Designing a nanobody against a VOC family protein from Euryarchaeota

This site poses a problem of mixed chemistry. Its strands and loops present aromatic and aliphatic side chains alongside charged groups and backbone that can hydrogen bond. A binder has to cover the greasy parts without leaving polar atoms buried and unpaired. The target is a VOC family protein from Euryarchaeota, possibly a single domain of it, and the binder is a nanobody (VHH). All structures and binding effects here come from computation, and none has been measured.

Target sequence: MSAIVHFEIFCEQEERASKFYAELFGWKIERIPGTKYWNINTQEGAAGGLTHRFNPIQKIINYFGVPSVSKACSRVEELGGRVLVPRMAVAGAGYYALCKDSEGNIFGLWEEDPEAWHQALL

Starting nanobody: QVQLQESGGGLVQAGGSLRLSCAASRSDLDIVVRNWYRQPPGMQRELVATIFINGDAYYADSVKGRFTISRDRARNTVYLQMNSLKPEDTGVYYCNADTGFAFGGLGKSYWGQGTQVTVSS

Folding the sequences together gives this model.
């Protein structure tokens, strides 16, 4: 069964958004040093990320866990969706893809792999 | 390290057309989106168009149907075809390349220096 395993919140002002969600839900939101990405720790359930919105179509993106991002991407296309960003590595964590469903909603696929590394595919 | 260079701006009468080009110094495997932004006089920079690595495009409502974003992968170049130009399209146009649309907040964003577009009545 595939479930939401990660979510991303895009925002105009990172500290304002962090304060909002920390006060509302008690989430721990900490910037990854040297990056423009904040980790969201919800204590239970899916962890998230928070980062600046550069493109107005960036709202909240849900990521669904799958055994294979590559195979899921093929299935997305067969079902009338589109693969906007194919399998990309997040070093030390896994792989993602960014898709559009049959309704035009943007969503993510996630494959956990602690040995993931960022390199051109062979 | 990617360097972006815009070209093709200029002065044009309302109803006219221009094609902007954005050449990249190299193709980077981490770049997943290419964008055009514009900054109208005295206003904040705003998104005009986005093209994903798969070729799908998205447009700001104000330009939809009039502007077309496209790419030439062999030349590492992205284009913005601007038809039916209006005075409110006046501004400095910037191209942008981004290593991440989503998880890519861990990545890098590259900007050109901008090219002026002026649309006269």
């Amino acid at each position: 069964m595939s479930a939401i395993v990660h979510f991303e919140i895009f925002c105009e002002q990172e500290e304002r958004a962090s304060k909002f969600y920390a006060e509302l839900f008690g989430w721990k939101i900490e910037r990854i040093p040297g990056t423009k990405y904040w980790n969201i720790n919800t204590q239970e359930g899916a962890a998230g990320g928070l980062t600046h919105r550069f493109n107005p179509i960036q709202k909240i993106i849900n990521y669904f866990g799958v055994p294979s991002v590559s195979k899921a991407c093929s299935r997305v296309e067969e079902l009338g969706g589109r693969v906007l960003v194919p399998r990309m590595a997040v070093a030390g964590a896994g792989y993602y893809a960014l898709c559009k469903d049959s309704e035009g909603n943007i969503f993510g696929l996630w494959e956990e792999d602690p040995e993931a590394w960022h390199q051109a595919l062979l | 390290q990617v360097q972006l260079q815009e070209s093709g701006g200029g002065l044009v009468q309302a109803g006219g057309s221009l094609r902007l080009s954005c050449a990249a110094s190299r193709s980077d495997l981490d770049i997943v989106v290419r964008n055009w932004y514009r900054q109208p006089p005295g206003m904040q920079r705003e998104l005009v168009a986005t093209i994903f690595i798969n070729g799908d495009a998205y447009y700001a409502d104000s330009v939809k149907g009039r502007f077309t974003i496209s790419r030439d992968r062999a030349r590492n170049t992205v284009y913005l075809q601007m038809n039916s130009l209006k005075p409110e399209d006046t501004g400095v146009y910037y191209c942008n390349a981004d290593t991440g649309f989503a998880f890519g907040g861990l990545g890098k964003s590259y900007w050109g220096q901008g090219t002026q577009v002026t649309v006269s009545s």

Numbering runs sequentially along each chain and follows no antibody scheme. Substitutions are always in the binder, and target residues are labelled as such. Each step is made on, and compared with, the template, meaning the best design up to that point.

Step 1. The D56Q substitution in CDR2 sharply reduces predicted affinity for the target. D56 forms salt bridges with target R82 and K100 and rests against target L84. Glutamine can still hydrogen bond but has no charge, and the variant yields no reliable bound structure. The likely reason is that this basic patch needs a negative partner. D56 stays.

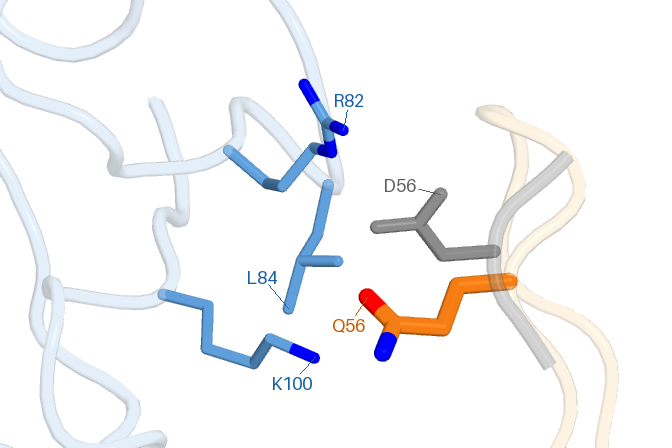
D56Q near target R82, L84 and K100, with the old side chain in gray, the new one in orange and target residues in blue. Each close-up shows one of several predicted models, with close polar atoms joined by dashes; the text follows the consensus of the predictions, so the two can differ.

Step 2. Under F52V, Y58K and F101L together, predicted binding is much worse. In CDR2, F52 lies against target I57 and L84, and Y58 also meets target I57. In CDR3, F101 contacts target N55, I57, Q58 and L98. All of these rings are removed at once, and the complex can no longer be modelled with confidence. Lost hydrophobic coverage is a plausible cause, though this step cannot apportion it. The template is unchanged.

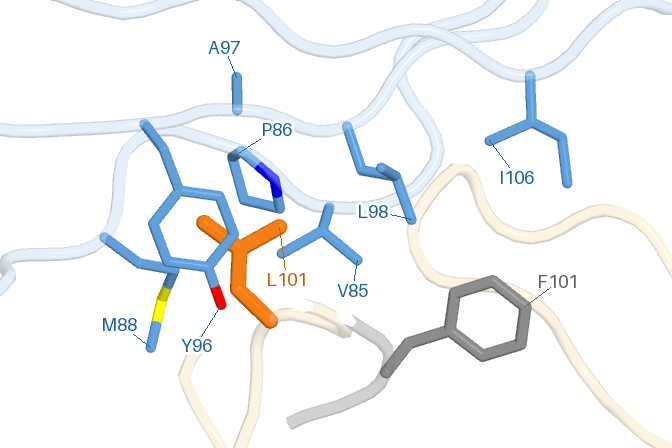
F101L, with the variant laid onto the earlier pose, among target V85, P86, M88, Y96, A97, L98 and I106.

Step 3. F52V alone brings a large predicted loss in complex formation. Again no dependable pose emerges, so this substitution is enough to cause a drop like the previous one, although that does not clear the other two. Valine is hydrophobic but short, and probably cannot span target I57 and L84 as the phenyl ring does. F52 is kept.

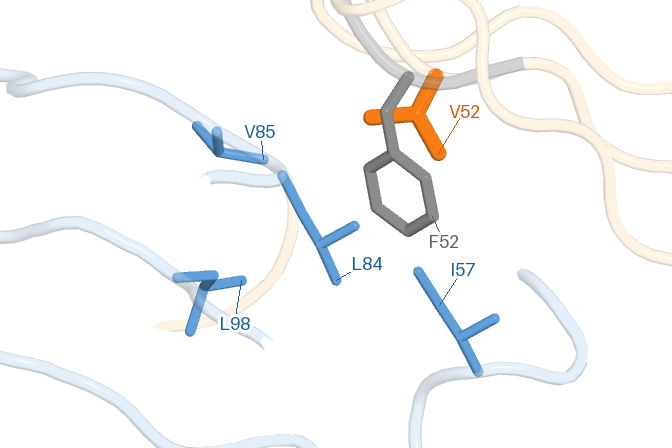
F52V beside target I57, L84, V85 and L98.

Step 4. Taken as a set, L29Y, F52L and D56Q appear in the model to disfavor binding strongly. L29 in CDR1 touches target A120 in the template, but there is no trustworthy structure to show what the new side chains do. Because D56Q is already very costly alone, we learn little about tyrosine at 29 or leucine at 52. All three are dropped.

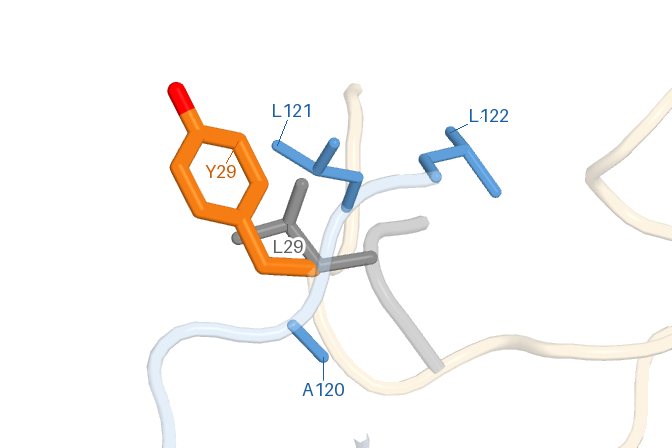
L29Y near target A120, L121 and L122.

Step 5. Predicted binding under S109R is improved. S109 in CDR3 has no consistent contact, whereas arginine reaches target F54. Its long chain and flat cationic tip suit an aromatic face, which may explain the gain. Elsewhere, D30 picks up target L121 and F52 picks up target V85, while L106 leaves target T35 and Y37. This variant becomes the template.

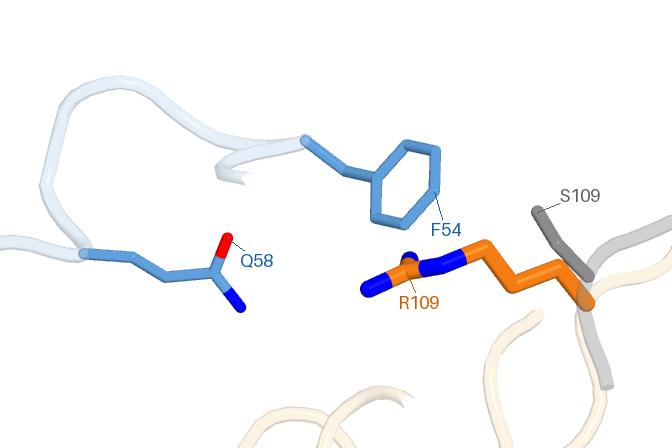
S109R with target F54 and Q58.

Step 6. The I31L substitution in CDR1 reduces computed affinity. I31 only grazes target L121, leucine makes no lasting contact, and neighboring D30 also loses target L121. These are small changes, and they explain the result only in part. Moving the side-chain branch away from the backbone might alter how the loop sits. The template keeps I31.

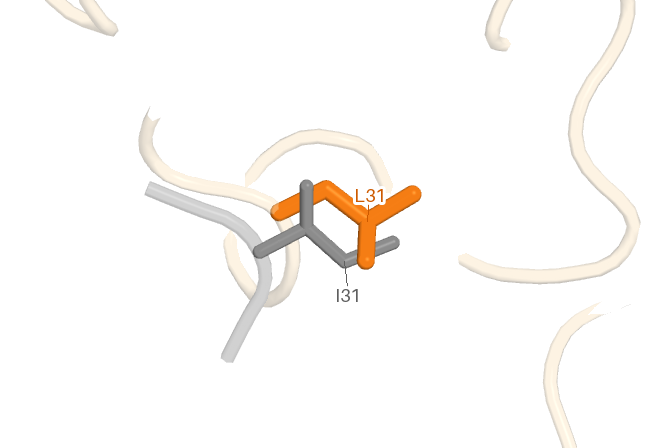
I31L, with no target residue close enough to be drawn.

Step 7. Under R109I, binding is predicted to be worse. Both side chains contact target F54, so the contacts alone do not account for the difference. My inference is that a hydrophobic touch is insufficient here, and that arginine adds something through its reach or a cation–π interaction. R109 remains.

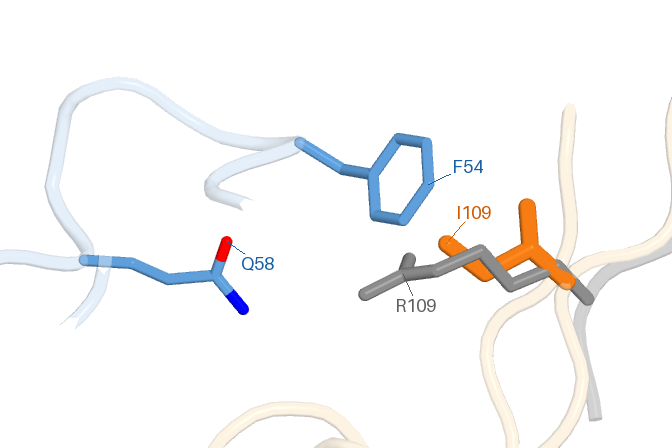
R109I with target F54 and Q58.

Step 8. Combining I53Y, A102P and G104R gives a predicted gain in complex formation. In CDR2, Y53 retains the contact I53 had with target P86 and adds a backbone-to-backbone hydrogen bond with target L84. In CDR3, A102 sat against target L98, while P102 lies against target E8 and F10. G104 only brushed target E8 and Y37, and R104 makes a backbone hydrogen bond to target Y37. T99 also gains a backbone hydrogen bond to target Y96, and L29 meets target L121, although D30 loses that residue and V32 and F52 lose target V85. CDR3 seems to have reseated, perhaps helped by adding proline and removing glycine, both of which restrict a backbone. No one substitution can be credited, and all three enter the template.

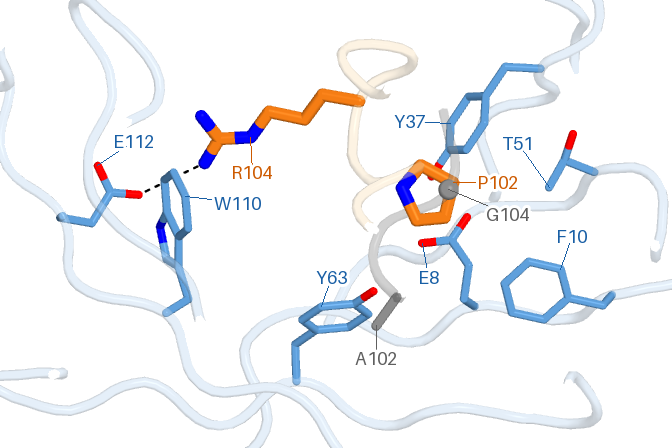
A102P and G104R, with the old binder laid onto the new pose, among target E8, F10, Y37, T51, Y63, W110 and E112.

Step 9. Taken on its own, F101G appears to disfavor modelled binding strongly. By now F101 has different neighbors, the hydrophobic cluster of target V90, Y96 and W110. Glycine gives up those side-chain contacts and makes only a backbone hydrogen bond to target Y96. P102 gains target Y63 and Y96, but this apparently cannot make up for the missing ring. F101 stays.

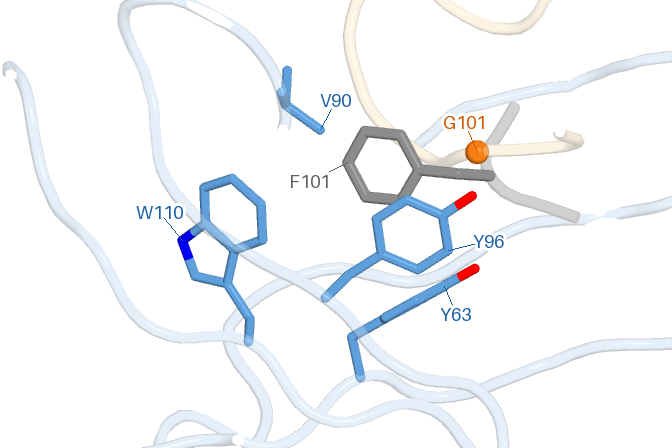
F101G among target Y63, V90, Y96 and W110.

Step 10. Computed binding under F101N is impaired, though less severely than with glycine. Asparagine makes the same backbone hydrogen bond and keeps some contact with target Y96, but misses target V90 and W110. The order of phenylalanine, then asparagine, then glycine suggests that filling this cluster matters, and that a small polar amide does only part of the job. The template stands.

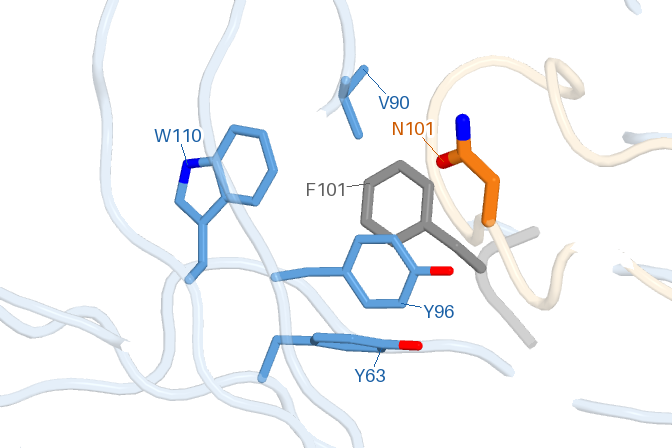
F101N among target Y63, V90, Y96 and W110.

Step 11. Together, the I31R, F103Y and L106R substitutions enhance predicted affinity. I31 now lies against target P86 and M88, and arginine preserves that contact while hydrogen bonding to the backbone of target R87. In CDR3, Y103 stays on target H6, gives up the contact F103 had with target W110, and makes a backbone hydrogen bond to target E8. L106 only skimmed target V90 and L122, whereas R106 hydrogen bonds to the backbone of target A91. In addition, T99 gains target L121, and R104 gains contact with target I32 and a hydrogen bond to target N39. Arginine plausibly suits these loops because its tip can reach backbone carbonyls, but the benefit belongs to the set. All three are carried forward.

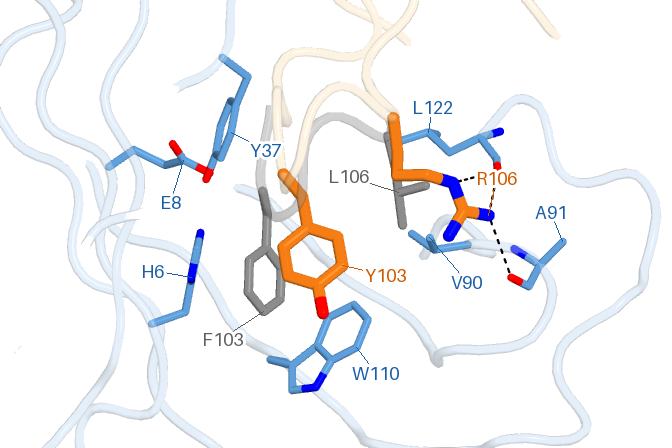
F103Y and L106R with target H6, E8, Y37, V90, A91, W110 and L122.

Step 12. Under D28L, R31H and Y58L, expected binding is far worse. In CDR1, L28 loses the contact D28 had with target L121, and H31 loses target P86, M88 and the backbone of R87. L58 still touches target I57, as tyrosine did. V32 gains target V85 and M88, and N54 hydrogen bonds to the backbone of target V83, while T99 loses target L121. The loss of CDR1 anchors is a reasonable suspect, though the substitutions are not separated. None is retained.

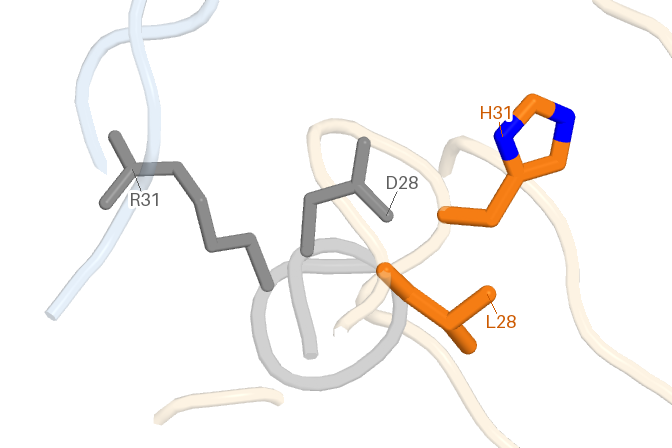
R31H and D28L, with the old binder laid onto the new pose and no target residue close enough to be drawn.

Step 13. Y58W, G105Y and R109G together mean a large computed loss in complex formation. In the template, Y58 contacts target I57, R109 contacts target F54, and G105 in CDR3 lightly touches target T35 and Y37. The variant has no credible bound pose. Removing the arginine is probably costly, given steps 5 and 7, and the larger rings could also crowd the interface. The template is unchanged.

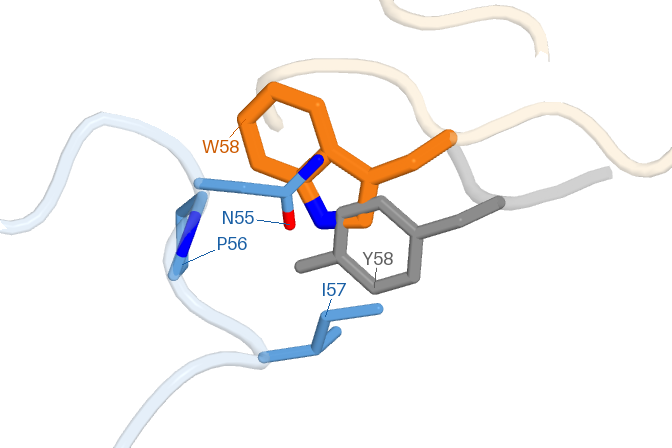
Y58W near target N55, P56 and I57.

Step 14. As a group, L29P, Y53F and R109K appear to disfavor binding strongly in the prediction. Their own contacts hardly change: P29 still grazes target L121, F53 keeps target P86 and the backbone bond to target L84, and K109 still meets target F54. The losses lie elsewhere, in T99 against target L121 and in the hydrogen bonds of Y103 to target E8 and R104 to target N39. An indirect disturbance of CDR3 is possible, but its source is unclear. The set is discarded.

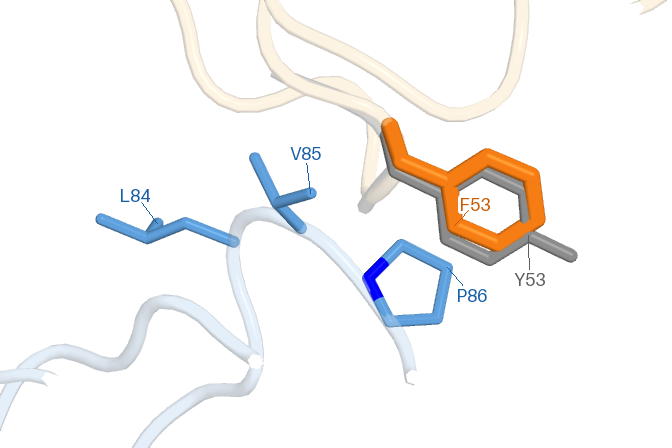
Y53F beside target L84, V85 and P86.

Step 15. Modelled binding under P102L is impaired. P102 nestles against target E8, F10, Y37 and T51. Leucine keeps the last three and makes a backbone hydrogen bond to target E8, and G100 gains one to target Y63. However, D56 loses target L84, T99 loses target L121 and R104 loses target I32. Proline may be holding a loop shape that serves the wider interface, which extra local hydrogen bonds do not replace. P102 stays.

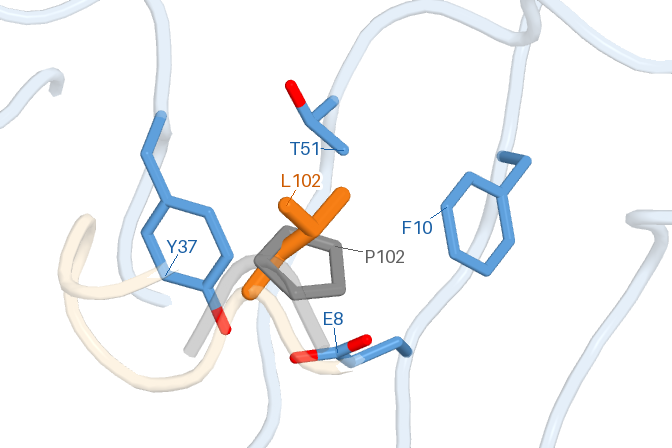
P102L among target E8, F10, Y37 and T51.

Step 16. The R31K, V32L and N54D substitutions are together about neutral with respect to predicted affinity. K31 keeps target P86 and M88 but loses the hydrogen bond to target R87. V32 made only glancing contact with target M88 and L121, while L32 settles against target L121. In CDR2, D54 trades the contact of N54 with target V83 for a salt bridge with target R82. Meanwhile D56 loses target L84 and T99 loses target L121. Gains and losses may cancel, and the template is not replaced.

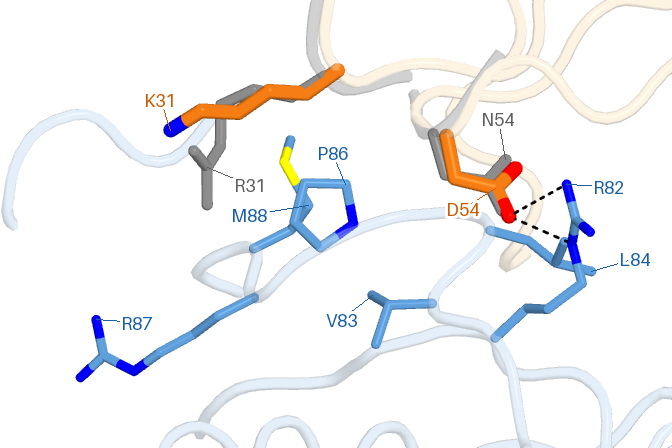
R31K and N54D with target R82, V83, L84, P86, R87 and M88.

Step 17. Under D56Y, T99W and F101M, predicted binding is much worse. Y56 keeps target L84 and hydrogen bonds to target K100, but the salt bridges with target R82 and K100 are gone. In CDR3, W99 loses the backbone bond to target Y96 and the contacts with target L121 and L122. Of target Y63, V90, Y96 and W110, which surround F101, methionine keeps only Y96. R104 also loses target I32. This fits the earlier sensitivity of positions 56 and 101, though the individual costs are unknown. None is adopted.

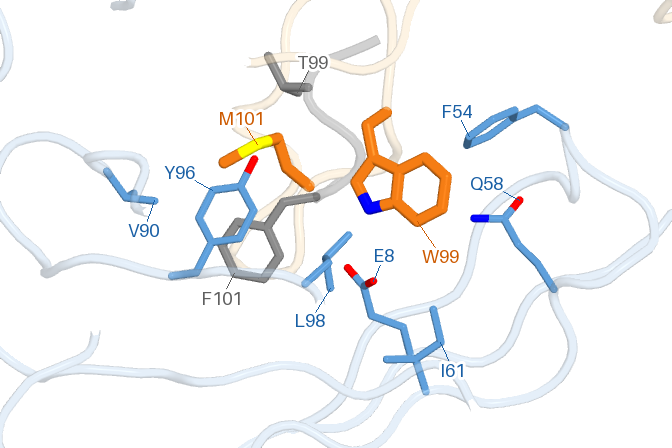
F101M and T99W with target E8, F54, Q58, I61, V90, Y96 and L98.

The best design overall is the step 11 template, which carries I31R, I53Y, A102P, F103Y, G104R, L106R and S109R. It is predicted to bind far better than the starting nanobody, with a confidently modelled interface.

Final nanobody: QVQLQESGGGLVQAGGSLRLSCAASRSDLDRVVRNWYRQPPGMQRELVATIFYNGDAYYADSVKGRFTISRDRARNTVYLQMNSLKPEDTGVYYCNADTGFPYRGRGKRYWGQGTQVTVSS

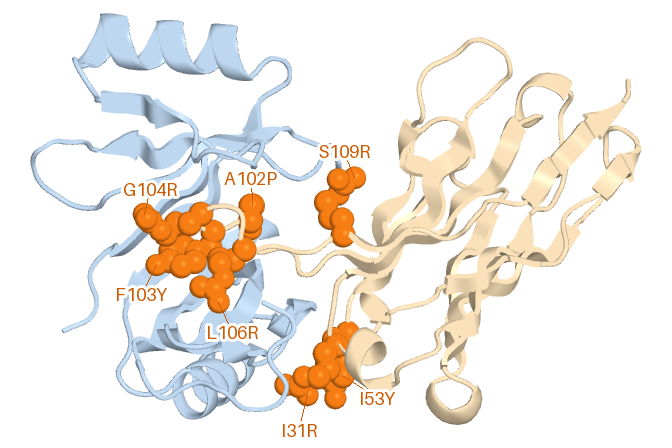
The whole final complex, with the target in pale blue, the binder in pale orange and side chains that differ from the start as orange spheres.

So what does this target want? The predictions most clearly favor aspartate at binder position 56 facing target R82 and K100, and phenylalanine at 52 across target I57 and L84. They also favor phenylalanine at 101 among target Y63, V90, Y96 and W110, proline at 102 by target E8 and F10, and arginine at 109 against target F54. Each of these is supported by a single substitution.

With less certainty, since they arrived in groups, the predictions favor tyrosines at 53 and 103 and arginines at 31, 104 and 106, all of which take part in hydrogen bonds involving backbone atoms. T99 and Y58 add further contacts, and framework Y37 and L47, with T50 in CDR2, hold the target loop from F54 to P56, but none of these is tested alone.

The models argue against neutralizing D56, shrinking the rings at 52 and 101, or replacing P102 or R109 with an aliphatic residue merely because the local contact survives.